# Designing a minibinder against a Bacillota ribonuclease P protein

A tyrosine on a helix of the target offers a broad aromatic surface in a site otherwise rich in arginine and lysine. Next to it lie β-strands bearing small, mostly nonpolar side chains. The target is the protein component of ribonuclease P from Bacillota, and the binder is a largely helical protein of 92 residues.

Target sequence: MKKTYVIKQNHEFRRLYHRGKSVANRYLVLYCLKNRLGHNRLGLTVSAKYGCAVERNRAKRLFREAYRLHEAEFKPGFDFVLVARARMQGASCADVEKALLKAARDLHVVQDVKEGMNG

Starting binder: GESRVLSPAENRLMTVFLIAEIAEDGRDPDARRELAERRRRAGGLTPEKQRLIDRAIAKMEAVLMDDPEEIERARRALEAVTDEELEEALAE

Co-folded model of the target and the binder:
Amino acid sequence: MKKTYVIKQNHEFRRLYHRGKSVANRYLVLYCLKNRLGHNRLGLTVSAKYGCAVERNRAKRLFREAYRLHEAEFKPGFDFVLVARARMQGASCADVEKALLKAARDLHVVQDVKEGMNG
Amino acid sequence: GESRVLSPAENRLMTVFLIAEIAEDGRDPDARRELAERRRRAGGLTPEKQRLIDRAIAKMEAVLMDDPEEIERARRALEAVTDEELEEALAE
């Protein structure tokens, strides 16, 4: 079973924001940065302006579920941060899952062999 | 697919949006310090800077999506970005 640990410290989030690569879409921003830890780490950012505590907790739950369902598909050795965007309110679980995977593929952090990836 | 890969310069603008939101949440003293330093470096608003911000916002609307409250927060956050950084994002 693959293990992903949680990013907890503020300076680790800021490192991702400043040094990471990112992809944005309607629902989220995905940051990634290679690490040297032999495993992945995941941080979740939902600002106070996103909504009330119930809404922010739902956003975090949607992110955790989407990531958990596809955890084995992500390349190892990366730190990730997911940032919720306003339009994610009202999104379905399937919407968030698709948005995450599309962003991850665009950042080339998914383990797959899709033939059309080179230009 | 509606995801868009941000250029490095556009990513820097997105990062300033995020730092400003985190600073205003009040849970990260270092984010507050960074925002204050960025504001000092950016200086005051000039008519030229206001035009650069408007163009950057328009570019991001075309790429990402328009949510009026998010756009207004982004506009205010871009006051903490230097003219040079705005020009770099517009050039890409």
């Amino acid at each position: 079973m693959k293990k992903t640990y949680v990013i907890k410290q503020n300076h680790e989030f800021r490192r991702l924001y400043h040094r990471g690569k990112s992809v944005a879409n309607r629902y989220l921003v995905l940051y990634c940065l290679k690490n040297r830890l032999g495993h992945n780490r995941l941080g979740l950012t939902v600002s106070a302006k996103y909504g009330c505590a119930v809404e922010r907790n739902r956003a975090k739950r949607l992110f955790r579920e989407a990531y958990r369902l596809h955890e084995a598909e992500f390349k190892p050795g990366f730190d990730f941060v997911l940032v919720a965007r306003a339009r994610m309110q009202g999104a379905s679980c399937a919407d968030v899952e698709k948005a995450l995977l599309k962003a991850a593929r665009d950042l080339h952090v998914v383990q797959d062999v899709k033939e059309g990836m080179n230009g | 697919g509606e995801s868009r890969v941000l250029s490095p310069a556009e990513n820097r603008l997105m990062t300033v949006f995020l730092i400003a939101e985190i600073a205003e949440d009040g849970r990260d003293p270092d984010a507050r310090r960074e925002l204050a330093e960025r504001r000092r470096r950016a200086g005051g608003l000039t008519p030229e800077k206001q035009r650069l911000i408007d163009r950057a916002i328009a570019k991001m609307e075309a790429v990402l999506m328009d949510d009026p409250e998010e756009i207004e927060r982004a506009r205010r956050a871009l006051e903490a970005v230097t003219d040079e950084e705005l020009e770099e994002a517009l050039a890409e």

The tyrosine is the target's Y17, and the binder's first helix lies across it with T15, L18 and I22. The binder's N-terminal loop runs along the target strand around A24, while its E24, D28, D30 and E70 form salt bridges with the target's K49, R14 and R85.

All structures and binding changes here come from a computational model judging predicted interfaces, not from measurement. Each step makes one or more replacements in the template, the best design so far, and is compared with it.

## Step 1: E70->Y

With E70->Y, computed binding goes down sharply, and the template stands. In the binder's fourth helix, E70 forms a salt bridge with the target's R85, which the tyrosine only grazes. Binder V63 gains a backbone hydrogen bond to R85, while binder L6 leaves target A24. Losing the charge pair is the likeliest cause.

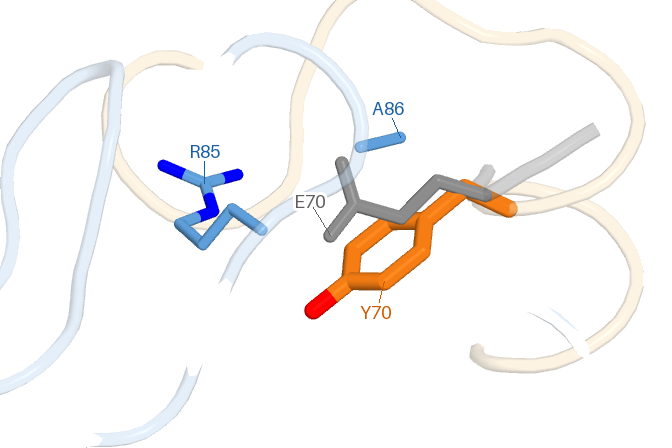
E70->Y beside the target's R85 and A86, with the old side chain in gray, the new one in orange and target residues in blue. These views use one predicted model apiece and draw its polar contacts as dashes; some don't hold up in repeat predictions, and the text doesn't count them.

## Step 2: S3->L + E24->I

S3->L + E24->I underperforms badly in silico and is discarded. In the template, loop residue S3 hydrogen-bonds to the target's N25, and E24 in the first helix pairs with the target's K49. Aliphatic side chains can do neither job. The variant has no reliable placement on the target, and the two effects cannot be separated.

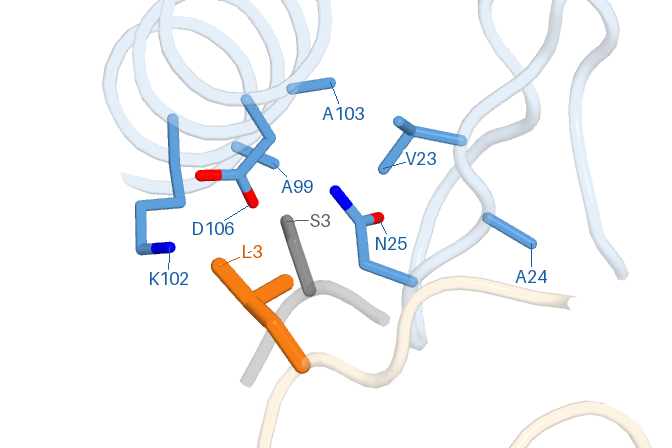
S3->L near the target's N25, K102 and D106, with the variant laid onto the earlier design's pose.

## Step 3: T15->W + I19->S + E21->S

Computed binding falls steeply with T15->W + I19->S + E21->S, so none is kept. All three sit in the first helix, where T15 touches the target's Y17 and hydrogen-bonds to its backbone, I19 rests against target R14, and E21 hydrogen-bonds to target S47. Tryptophan may be too bulky and the serines too short, but the model cannot dock the variant with confidence.

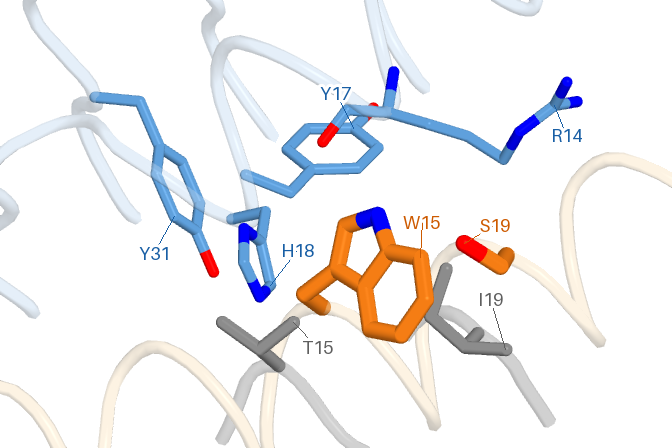
T15->W and I19->S with the target's R14, Y17, H18 and Y31.

## Step 4: L6->Q

L6->Q underperforms the template in silico and is dropped. The leucine, in the N-terminal loop, sits against the target's A24, whereas glutamine merely brushes target S22, V23 and A24. Binder S3 gains a hydrogen bond to target D106, and binder I19 loses target R14. A polar amide is probably a poorer match for this largely nonpolar stretch of strand.

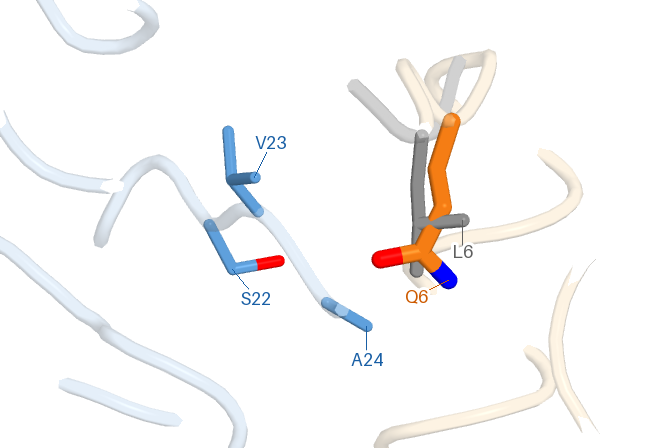
L6->Q beside the target's S22, V23 and A24.

## Step 5: L64->E + E88->A

Computed binding goes up with L64->E + E88->A, and the pair enters the template. In the third helix, L64 touches the target's A24, while the glutamate lies against target R26 and forms a salt bridge. Neighboring binder V63 takes up the A24 contact and gains a backbone hydrogen bond to target R85. The charge pair may help, but the fifth-helix replacement at 88 could also contribute, although neither residue there contacts the target steadily.

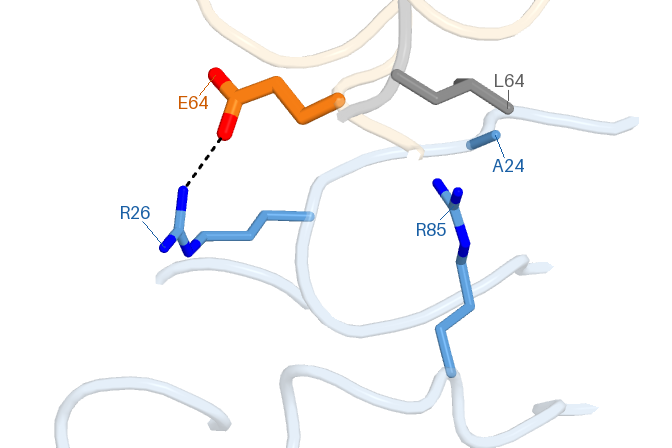
L64->E with the target's A24, R26 and R85.

## Step 6: M14->F + E64->L + D83->K

M14->F + E64->L + D83->K leaves computed binding about level, so the template is unchanged. In the first helix, M14 only skims the target's V29 and Y31, while phenylalanine settles against V29. Leucine at binder position 64 gives up the salt bridge to target R26 and makes a backbone hydrogen bond to target R85. Binder position 83 has no lasting contact either way, and binder E21 loses target S47. Gains and losses may cancel.

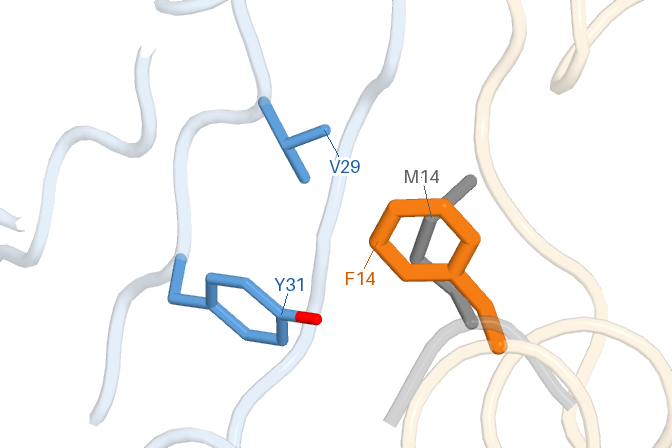
M14->F beside the target's V29 and Y31.

## Step 7: E21->K + R27->Y + E64->D

E21->K + R27->Y + E64->D sends computed binding far down and is rejected. In the template, E21 hydrogen-bonds to the target's S47, the backbone of loop residue R27 bonds to target N10, and E64 pairs with target R26. Lysine brings positive charge toward an already basic surface, and aspartate shortens the acid's reach. Either could matter, but no dependable pose emerges to show it.

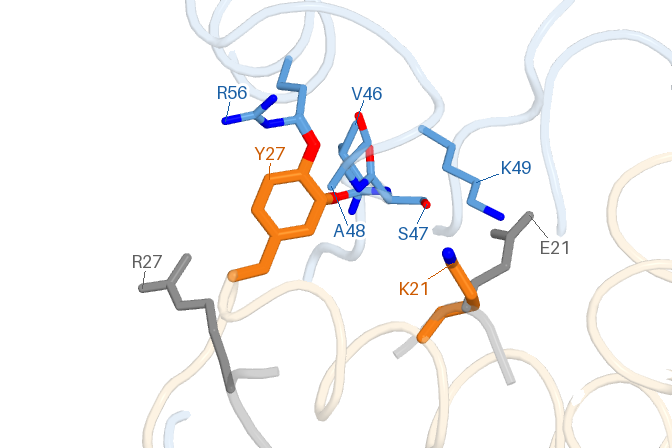
E21->K and R27->Y near the target's S47, A48, K49 and R56.

## Step 8: E70->L

E70->L underperforms by a wide margin in silico, and the glutamate stays. E70 pairs with the target's R85 and touches A86, while leucine makes no steady contact. Binder D25 also loses its hold on target S47 and A48. Since tyrosine fares similarly, the position seems to need its charge, which may also help seat the rest of the binder.

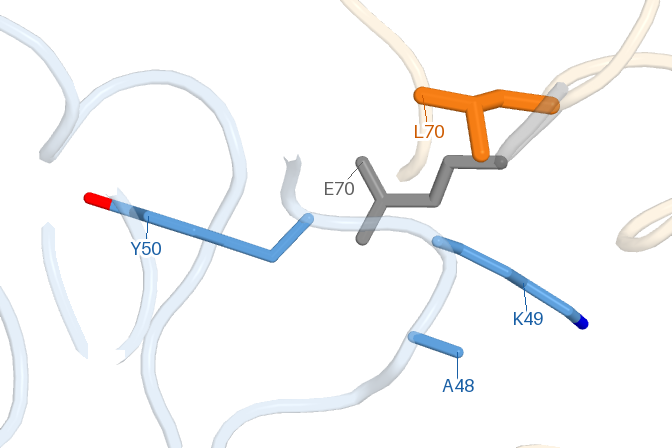
E70->L with the target's A48, K49 and Y50, the old binder laid onto the new pose.

## Step 9: L18->V + D28->F

Under L18->V + D28->F, computed binding goes down, and neither is retained. Valine in the first helix still reaches the leucine's partners, the target's Y17, Y31 and V83, though it has less bulk to offer them. Loop residue D28 touches target N10 and forms a salt bridge with target R14, whereas phenylalanine only grazes N10. The backbone bond between binder R4 and target A24 also goes. The lost charge pair is a plausible cause, but is not isolated.

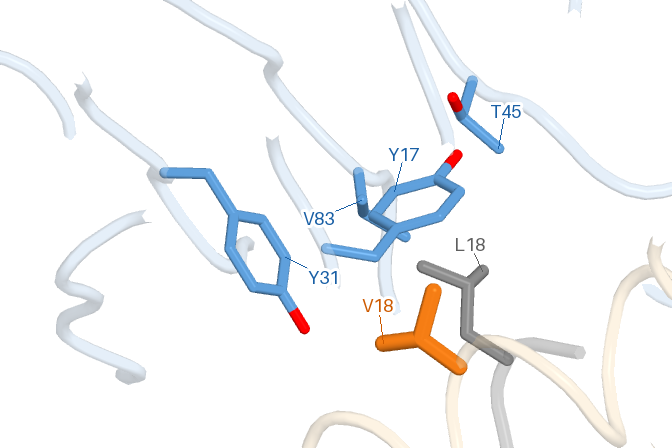
L18->V among the target's Y17, Y31, T45 and V83.

## Step 10: N11->Q + M14->F + A89->F

N11->Q + M14->F + A89->F outperforms the template in silico and replaces it. Like the asparagine, Q11 in the first helix hydrogen-bonds to the target's G20 backbone and to S22. The longer side chain also reaches the S22 backbone and target Y31. F14 fits against target A24, V29 and R85, where methionine made only glancing contact with V29 and Y31. Binder position 89 has no steady contact before or after. Fuller coverage of the strands is a reasonable explanation, though no single replacement can be credited.

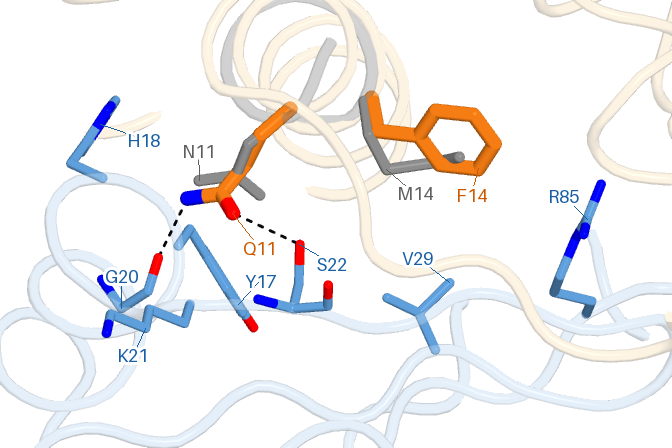
N11->Q and M14->F with the target's G20, S22, V29 and R85.

## Step 11: Q11->R

Q11->R performs about as well as the template in silico, and the glutamine remains. Arginine keeps the hydrogen bond to the target's G20 backbone but loses the contacts with target S22 and Y31. Those contacts therefore seem dispensable, and the position appears to tolerate different long hydrogen-bond donors.

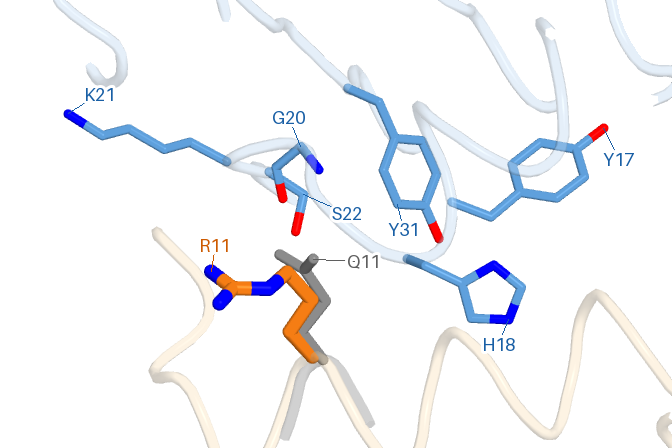
Q11->R near the target's G20, K21, S22 and Y31.

## Step 12: R73->L

Computed binding drops heavily with R73->L, which is not kept. Both side chains lie against the target's K49 from the fourth helix, so the local contact does not explain the result. Elsewhere, binder F14 leaves target A24 and V29, and binder V63 loses its bond to target R85. The arginine may help hold the binder in a shape that supports these contacts.

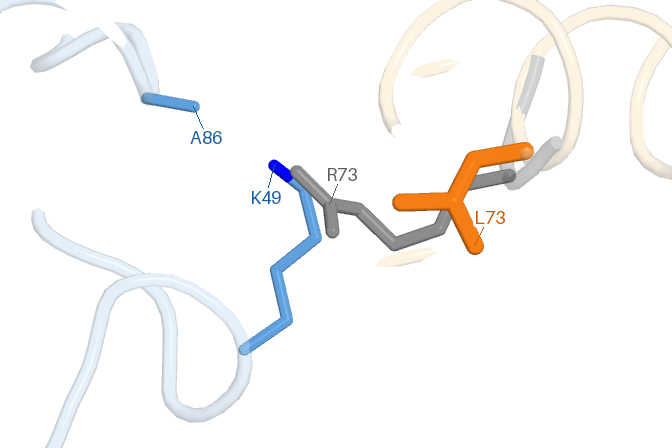
R73->L beside the target's K49 and A86.

## Step 13: S3->D + L6->M

S3->D + L6->M strongly underperforms in silico and is set aside. Aspartate trades the serine's hydrogen bond to the target's N25 for contact with target K102, without a salt bridge. Methionine still touches target A24 but loses the leucine's packing and backbone hydrogen bond with target S22. Binder Q11, F14 and T15 also shed contacts, suggesting that a disturbed loop unsettles the adjoining helix.

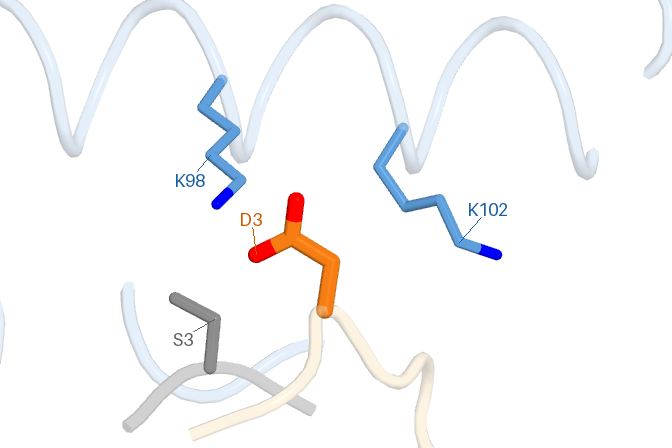
S3->D near the target's K98 and K102, the old binder laid onto the new pose.

## Step 14: R4->M + D25->N

R4->M + D25->N brings a large fall in computed binding, and the template holds. Loop residue R4 bonds backbone to backbone with the target's A24, which methionine could in principle also do. D25, in the first helix, sits against target S47 and A48 and hydrogen-bonds to the A48 backbone. Asparagine keeps its shape but removes a charge suited to this basic region. The variant's placement is too uncertain to tell which matters.

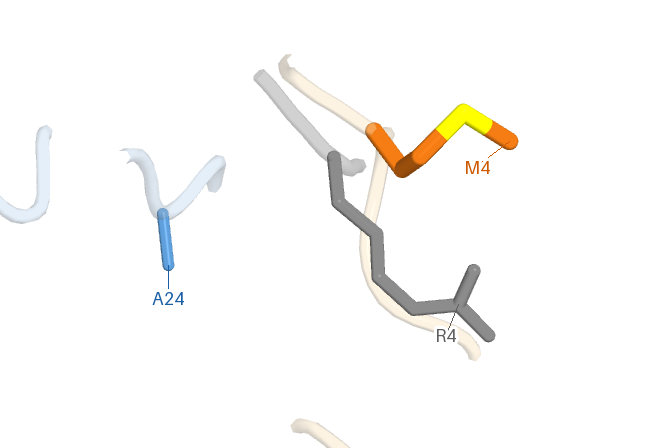
R4->M beside the target's A24.

## Step 15: E64->L

With E64->L, computed binding goes up, and the starting leucine returns to the template. By now E64 touches the target's R26 without a salt bridge, and leucine only brushes target R85. Adjacent binder M65 gains contact with target N25 and a backbone hydrogen bond to target R87, while binder S3, L6 and F14 give up contacts with target N25 or A24. The benefit may come from reseating the M65 loop. Given steps 5 and 6, the preference at 64 seems to depend on the surrounding sequence.

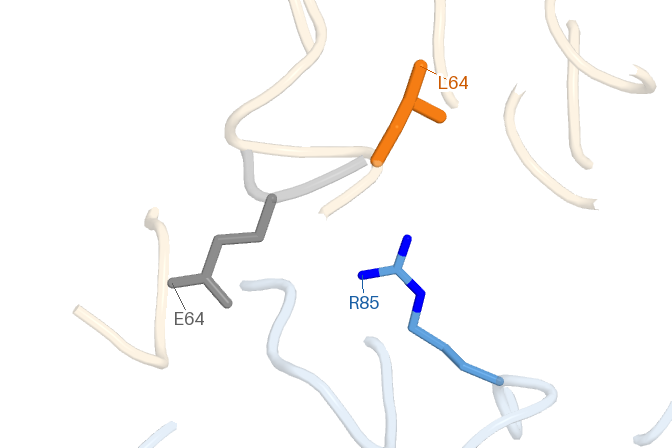
E64->L near the target's R85, the old binder laid onto the new pose.

## Step 16: L18->T + D28->E

L18->T + D28->E underperforms in silico and is not adopted. The smaller, more polar threonine keeps the target's Y17 but no longer reaches Y31 or V83. Glutamate touches target N10 yet misses the salt bridge that D28 makes with target R14, so the charge alone does not secure that pairing. Binder E24 also loses its bridge to target K49. As in step 9, thinner packing and lost charge pairing could both contribute.

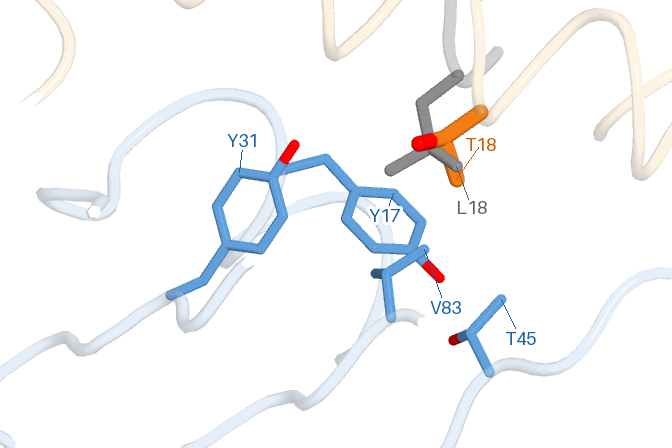
L18->T among the target's Y17, Y31, T45 and V83.

## Step 17: A31->M + M65->I

Computed binding goes down with A31->M + M65->I, leaving the template as it is. In the binder's second helix, A31 hardly reaches the target's R14, while methionine lies against both R14 and Y17. Isoleucine at 65, however, only grazes target R85, losing the methionine's contacts with target A24 and N25 and its backbone bond to R87. The branched side chain may fit this loop poorly enough to outweigh the added packing.

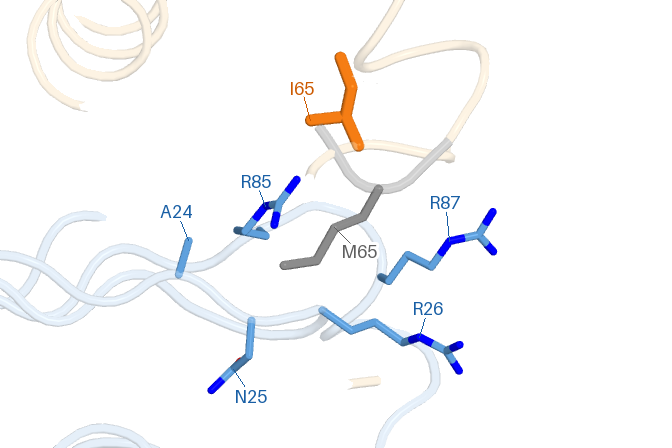
M65->I with the target's A24, N25, R26, R85 and R87.

## Step 18: S3->L + L6->S

S3->L + L6->S falls far short of the template in silico and is rejected. S3 now rests against the target's K102, and L6 both touches target S22 and bonds to its backbone. The replacements put a bulky nonpolar group at the first spot and remove one from the second. That may loosen the loop, although the model finds no convincing pose.

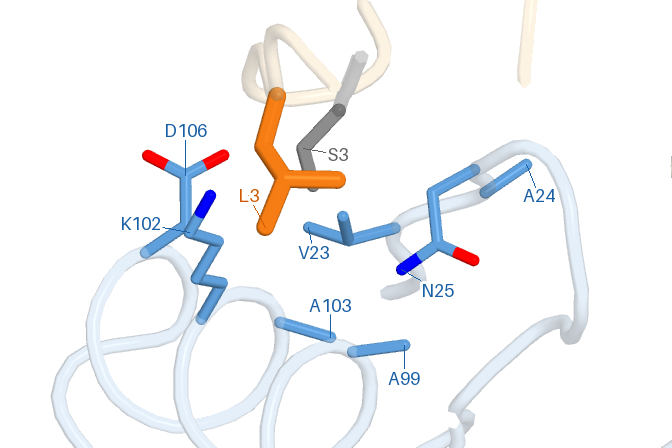
S3->L near the target's N25, K102 and D106.

## Step 19: L6->I + R73->E

With L6->I + R73->E, computed binding goes down sharply, and neither is carried forward. Isoleucine preserves the contacts with the target's S22 and adds target V23 and A24. Glutamate scarcely meets target K49, despite their opposite charges. Binder D25 loses target S47, and binder M65 loses target N25 and R87. Step 12 makes the loss of R73 the stronger suspect, though isoleucine is not tested alone.

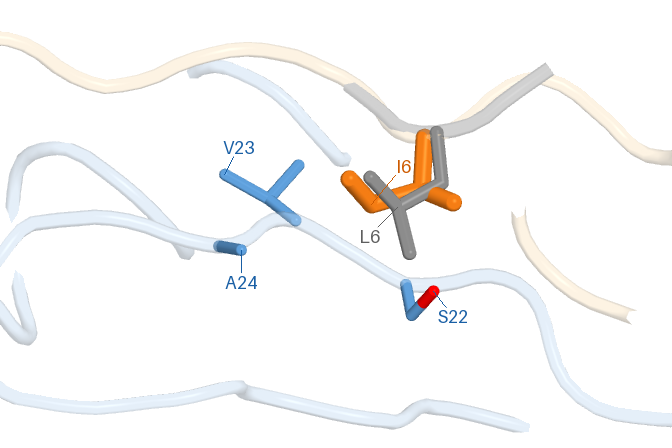
L6->I beside the target's S22, V23 and A24.

## The best design

The template from step 15 is the best overall. It differs from the start by N11->Q + M14->F + E88->A + A89->F, far outperforms it in silico, and has a confidently predicted interface.

Final binder: GESRVLSPAEQRLFTVFLIAEIAEDGRDPDARRELAERRRRAGGLTPEKQRLIDRAIAKMEAVLMDDPEEIERARRALEAVTDEELEAFLAE

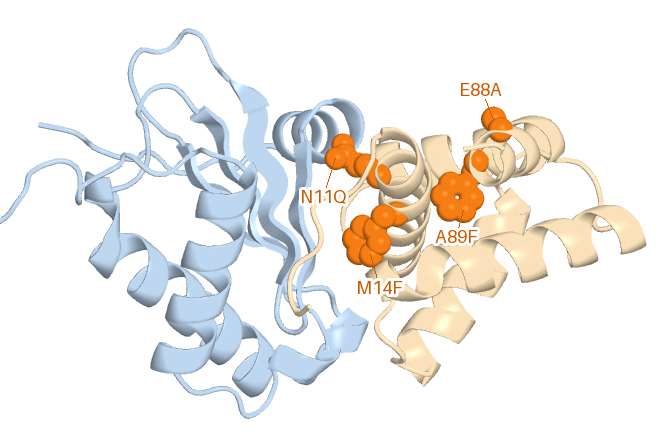
The final complex, with the target in pale blue, the binder in pale orange and the side chains that differ from the start as orange spheres.

## What this target wants from a binder

The predictions favor a helix with a nonpolar face over the target's Y17 and the nearby strands. Binder T15, L18 and I22 cover Y17, L18 extends to target Y31 and V83, and F14 covers target V29. Designs with smaller residues at binder position 18 fare worse, though always alongside a change at 28. Position 11 suits a long donor, glutamine or arginine, that reaches the target's G20 backbone.

Around that core, the predictions favor well-placed acids. Binder E70 pairs with target R85 and has the clearest support, since both uncharged replacements sharply lower computed binding. Binder D28 and D30 meet target R14, E24 meets target K49, and E21 and D25 hydrogen-bond at target S47 and A48. Charge matching has limits, however: binder position 73 prefers arginine even beside a target lysine, and leucine outperforms glutamate at 64 in the later background.

The modelled interface also relies on backbone hydrogen bonds, from binder R4 and L6 to target A24 and S22, and from binder V63 and M65 to target R85 and R87. The predictions favor leaving these segments intact, with serine at 3, leucine at 6 and methionine at 65. They argue against a polar side chain at 6, against swapping the interface acids for hydrophobic residues, and against replacing R73 because its direct contact looks modest.